The target is an integrase family protein from Nostocales, possibly just one domain of it: MQLRLLKIQYFYQIEDEAWRWVYGMLATYGLRNHEVFRLDFGAIARGDYIVNVGENSKTGARRVWPCYPEWFSQFNLQEVTLPKVNLDRPNADIGHAVTLWFHRHIPFQPYDLRHCWAVRTLEFGLDVSLAAQQMGHSAQIHTELYHHWINERHHQRAFELMMHRSERPTPPVVLGYSKDVKSVD

The starting design is a 64-residue minibinder: MDKLEEFFEERAEELKGFGISEEEAKEFFEYFKKKYGNKIDDKNFEKAKDDFMDDFEDWLEEKR

A model of the two together, with the target as the first chain:
Amino acid sequence: MQLRLLKIQYFYQIEDEAWRWVYGMLATYGLRNHEVFRLDFGAIARGDYIVNVGENSKTGARRVWPCYPEWFSQFNLQEVTLPKVNLDRPNADIGHAVTLWFHRHIPFQPYDLRHCWAVRTLEFGLDVSLAAQQMGHSAQIHTELYHHWINERHHQRAFELMMHRSERPTPPVVLGYSKDVKSVD
Amino acid sequence: MDKLEEFFEERAEELKGFGISEEEAKEFFEYFKKKYGNKIDDKNFEKAKDDFMDDFEDWLEEKR
Repeated sequence: MQLRLLKIQYFYQIEDEAWRWVYGMLATYGLRNHEVFRLDFGAIARGDYIVNVGENSKTGARRVWPCYPEWFSQFNLQEVTLPKVNLDRPNADIGHAVTLWFHRHIPFQPYDLRHCWAVRTLEFGLDVSLAAQQMGHSAQIHTELYHHWINERHHQRAFELMMHRSERPTPPVVLGYSKDVKSVD
Repeated sequence: MDKLEEFFEERAEELKGFGISEEEAKEFFEYFKKKYGNKIDDKNFEKAKDDFMDDFEDWLEEKR
């Protein structure tokens, strides 16, 4: 399970600017390997840190929010830089190029970054149905894959987020027979 | 083949780490083996390895 807590320091060790960009995108948005090449790059270049996966991806169009929007600027993701991959090939072949590059340079699978994103949504308290839609799969599959990672810290964080709501419900007031309680109204 | 078995052993540990039952992992490995393993050459196998998690997500979608 140490790999689910992968640090992002590998980004800064990548000398190839294009593959560094690909790494940063996978880490920030949890995309499938080929989806990194199926984005609205124009929107990204204009500074839209909410990425748009295109219709030409495996599961069709969707939008993905970063759990750490700071990574968009920190990793310089606005400067779209693609490696030399033939994008006219099928999605599977394009995804293979990513996996092959990881095998040569990174001590884990590219899909581990996608799993890290899913686990990160638990830290943020993102609704499971929303997380599943942003990953391009059903809520049932999302639960099957990631339910096991829920722990006491996630329960506590969800509670704390609820306590910070400005309009949090308060308990019912007991009405009636106490002369010392002014809230009897 | 030894390479295929070694690959499945590594993937089984990966899936177990994500909470997938050993029984479900075995079911997927038989599906995956049937899809790719009966016609394996080195090139076919390398492509199948690259698609493993995508194929697993798809298999789960269809199973459910």

The binder's third helix lies across a site running from the target's H96 and T99, past Y111 and the positively charged R32, K58 and R114, to I141, E144 and L145. Its first helix reaches the target's H115. All structures and effects on binding here are computed predictions, not laboratory measurements.

If the binder carried A48Y, replacing a third-helix alanine with no steady target contact, would its predicted binding get stronger? Yes, it would. The tyrosine packs against the target's H96, probably bridging a gap that alanine is too short to cross. A48Y is carried forward.

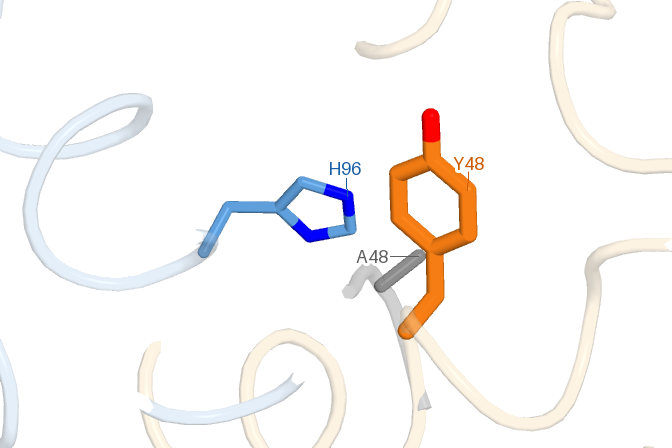
A48Y beside the target's H96, with the old binder laid onto the new pose, the old side chain gray, the new one orange and target residues blue. Each close-up shows one of several predicted models, with close polar atoms joined by dashes; the text counts only contacts that most of the models share.

The binder's D58 forms salt bridges with the target's R32 and K58, and its L60 rests on I141. Is predicted binding worse or better with D58N and L60V? Far worse, with no reliable placement on the target. Losing the charge or shortening the hydrophobic side chain could each be responsible.

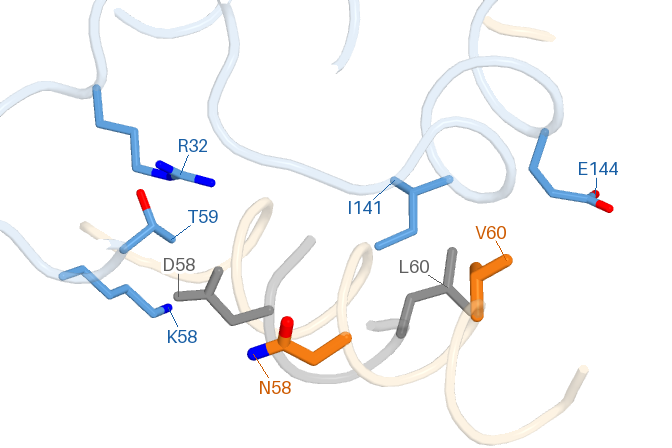
D58N and L60V with the target's R32, K58, I141 and E144.

Does E61Q give the target a stronger predicted partner, given that the binder's E61 hydrogen-bonds to the side chain and backbone of S138 and leans on I141? No, a roughly equivalent one, so E61 stays. Glutamine keeps the backbone bond and the packing, suggesting that the charge and the side-chain bond are dispensable.

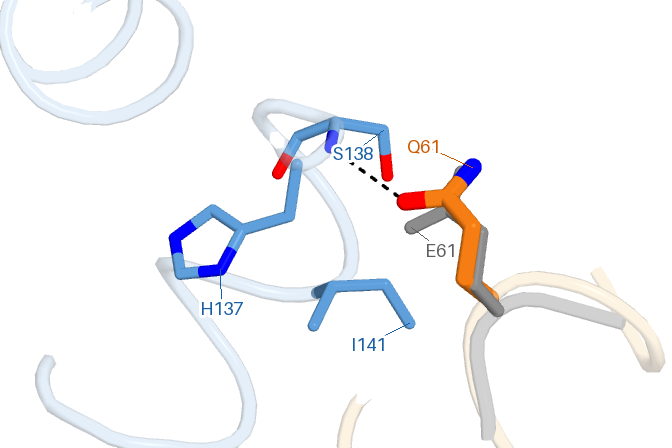
E61Q with the target's H137, S138 and I141.

The binder's D50 sits against the target's T99 and Q109. Is D50F tolerated without loss of predicted affinity? Yes, and it even improves greatly. The ring nestles among the target's T99, F102, H103, F108, Q109 and P110, while the binder's D54 trades its salt bridges for a hydrogen bond to N33. This ring-rich pocket likely suits a nonpolar group better than a carboxylate, which is costly to strip of water. D50F joins A48Y.

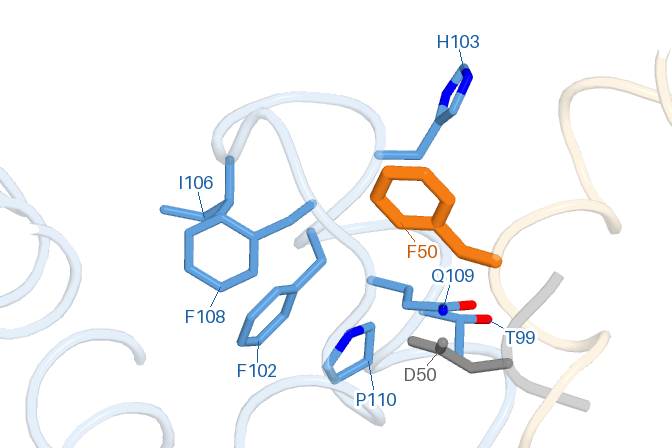
D50F among the target's T99, F102, H103, F108, Q109 and P110.

Would Y48F, which removes the hydroxyl from the binder ring resting on H96, strengthen modelled binding? No, it would weaken it sharply. Phenylalanine still packs on H96, though the binder's E46 loses a backbone hydrogen bond to H103. The hydroxyl appears to matter, but the contacts don't show why.

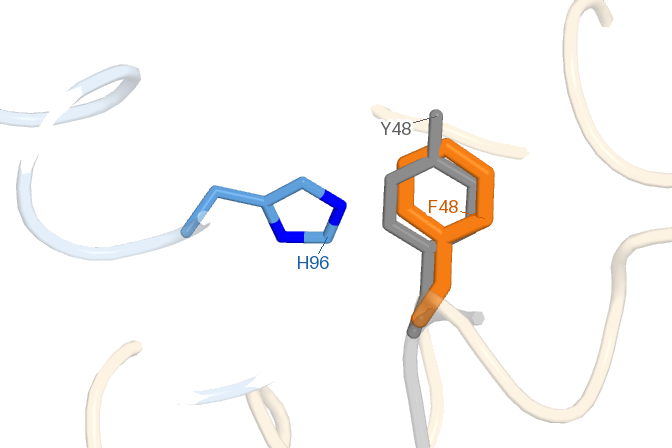
Y48F beside the target's H96.

The binder's terminal R64 touches the target's I141 and pairs with E144. Is predicted binding worse or better with R64D? Worse. Aspartate only grazes Q140 and I141, and the binder's E61 loses its bonds to S138. A short acid probably fits poorly where a long, positive side chain reached a glutamate.

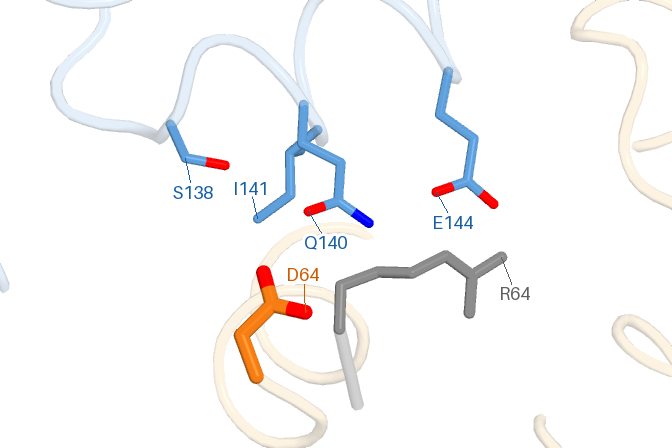
R64D with the target's S138, Q140, I141 and E144.

Do Y48S and F50E, replacing the binder's rings on H96 and in the F102 pocket, make a stronger predicted partner than the best design so far? No, a much weaker one, with no dependable pose. Losing aromatic packing and putting an acid back at the pocket are plausible causes, though their shares can't be separated.

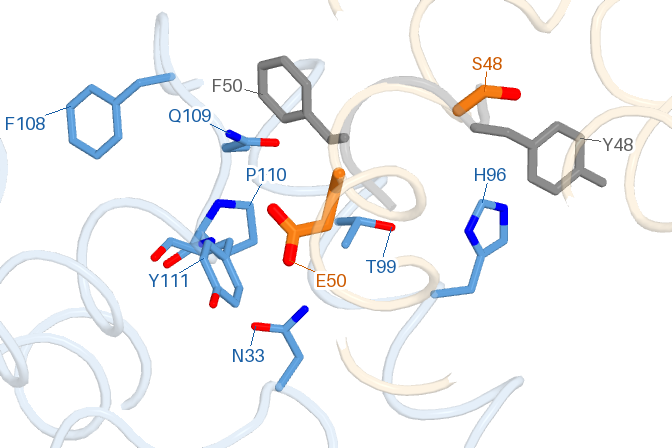
F50E and Y48S, laid onto the earlier design's pose, with the target's H96, T99, F108, Q109 and P110.

The binder's first-helix R11 just brushes Q109, while its E61 bonds to S138 and touches I141. Are R11I and E61M tolerated without loss of predicted affinity? No, affinity drops. Isoleucine makes no steady contact, and methionine packs on the target's T59 and I141 without bonding to S138. Since glutamine was tolerated at 61, a polar tip may be what counts, but R11I could also contribute.

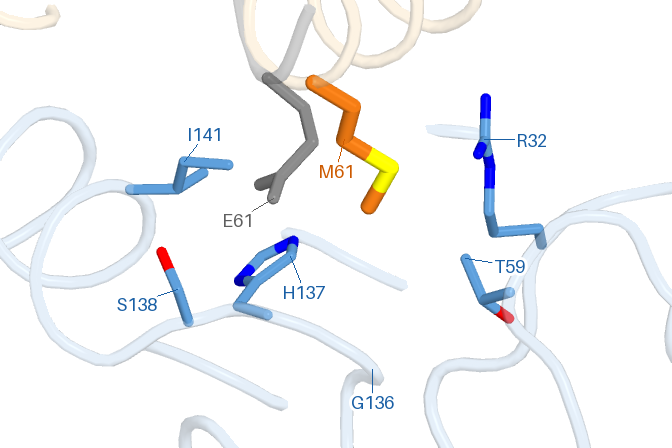
E61M with the target's R32, T59, S138 and I141.

The binder's E57 forms salt bridges with the target's R32 and R114, hydrogen-bonds to Y111 and H137, and packs on Y111. With E57N, would predicted binding get stronger? No, it would weaken drastically, leaving no convincing bound pose. Shorter and neutral, asparagine presumably lacks the reach and charge to hold this network together.

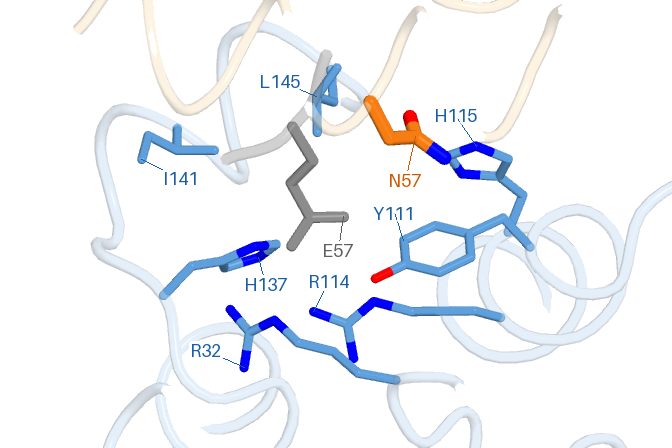
E57N with the target's R32, Y111, R114 and H137.

The binder's second-helix K33 has no steady target contact, and its K47 lies against L100. Is modelled binding worse or better with K33A and K47E? Neither; it is about the same, and both lysines stay. A33 makes no steady contact either, and E47 still packs on L100, a contact that probably uses the side chain's carbon stem regardless of charge.

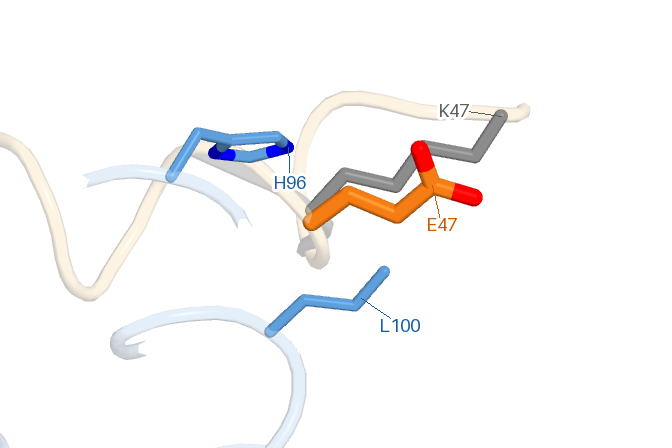
K47E with the target's H96 and L100.

Does F50W, enlarging the binder ring that sits between T99, F102 and P110, give the target a stronger predicted partner? No, a far weaker one. Tryptophan picks up the target's I106 and P107 but loses T99 and P110, and the binder's E46 loses its bond to H103. The larger ring seems unable to sit as phenylalanine does.

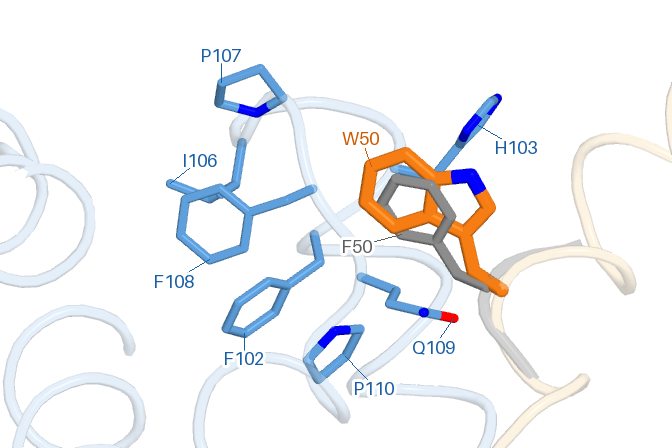
F50W with the target's F102, H103, I106, P107, F108, Q109 and P110.

The binder's M53 packs against the target's Q109 and Y111. Is M53N tolerated without loss of predicted affinity? No, it falls steeply. Asparagine keeps only Y111, and the binder's nearby F50 loses touch with F102 and F108. Methionine's long, nonpolar side chain may both cover the target and help seat that ring.

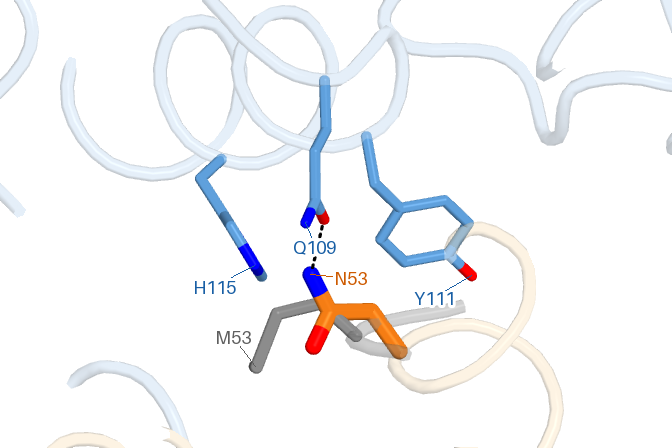
M53N with the target's Q109, Y111 and H115.

The binder's D2 has no steady target contact, while its first-helix F18 packs on H115, L145, Y146 and W149. Would D2S and F18Y strengthen predicted binding? Yes, they would. Tyrosine gives up W149 but keeps the other packing and adds a hydrogen bond to H115, while S2 stays clear of the target. The new bond is the likelier explanation, although neither change is tested alone. Both are carried forward.

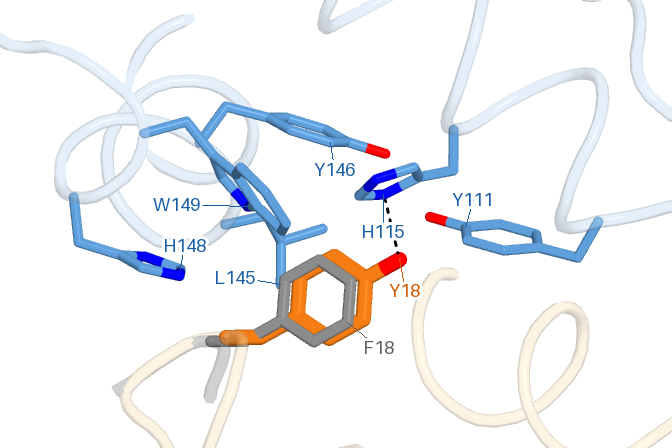
F18Y with the target's H115, L145, Y146 and W149.

The binder's loop residue I20 skims the target's E144, and its L60 packs on I141 and L145. Is predicted binding worse or better with I20Q and L60V? Much worse, with no trustworthy pose. L60V appears in the earlier D58N mutant too, so suspicion falls on valine, which is shorter and less comfortable in a helix. Still, I20Q might disturb the binder's own packing.

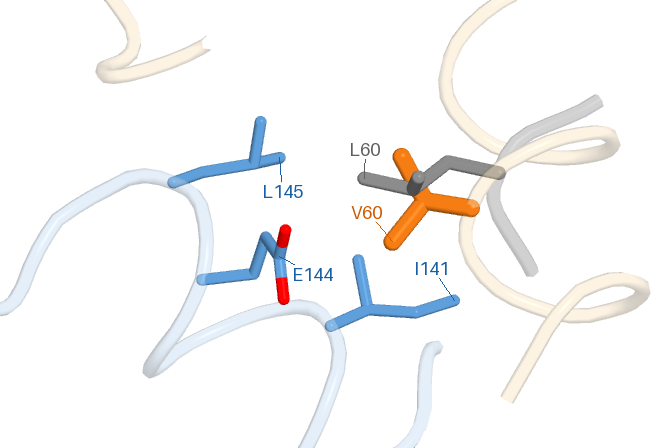
L60V with the target's I141, E144 and L145.

The binder's L60 covers I141 and L145, and its R64 touches Q140 and I141 while pairing with E144. Do L60F and R64Q make a stronger predicted partner than the best design so far? No, a far weaker one that the prediction cannot place with confidence. The ring may crowd leucine's spot, and glutamine cannot form a salt bridge, so either change could be at fault.

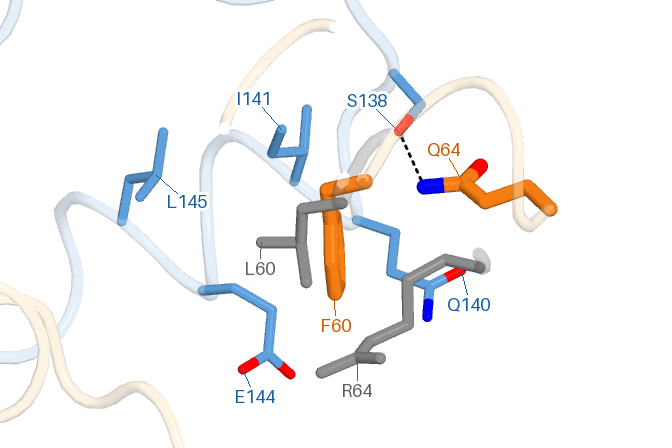
R64Q and L60F with the target's Q140, I141, E144 and L145.

The best design overall carries D2S, F18Y, A48Y and D50F, and is predicted to bind far better than the start, with a confidently modelled interface: MSKLEEFFEERAEELKGYGISEEEAKEFFEYFKKKYGNKIDDKNFEKYKFDFMDDFEDWLEEKR

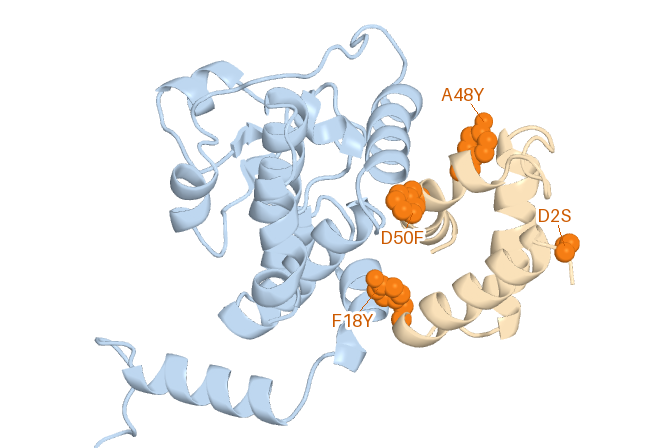
The final complex, with the target pale blue, the binder pale orange and the side chains that differ from the start as orange spheres.

Against this target, the predictions favor a third helix with closely fitted rings and well-placed charges. Binder position 50 does best with phenylalanine in the pocket around the target's F102 and F108, and position 48 with tyrosine on H96. Methionine at 53 suits Q109 and Y111, glutamate at 57 meets R32 and R114, and arginine at 64 pairs with E144. Position 61 accepts glutamate or glutamine beside S138.

With less certainty, because the evidence comes from paired changes, they also favor tyrosine at binder position 18 for the target's H115, aspartate at 58 near R32 and K58, and leucine at 60 on I141 and L145. Charge at binder positions 33 and 47 seems to matter little. The predictions argue against tryptophan or an acid at 50, phenylalanine at 48, asparagine at 53 or 57, and aspartate at 64.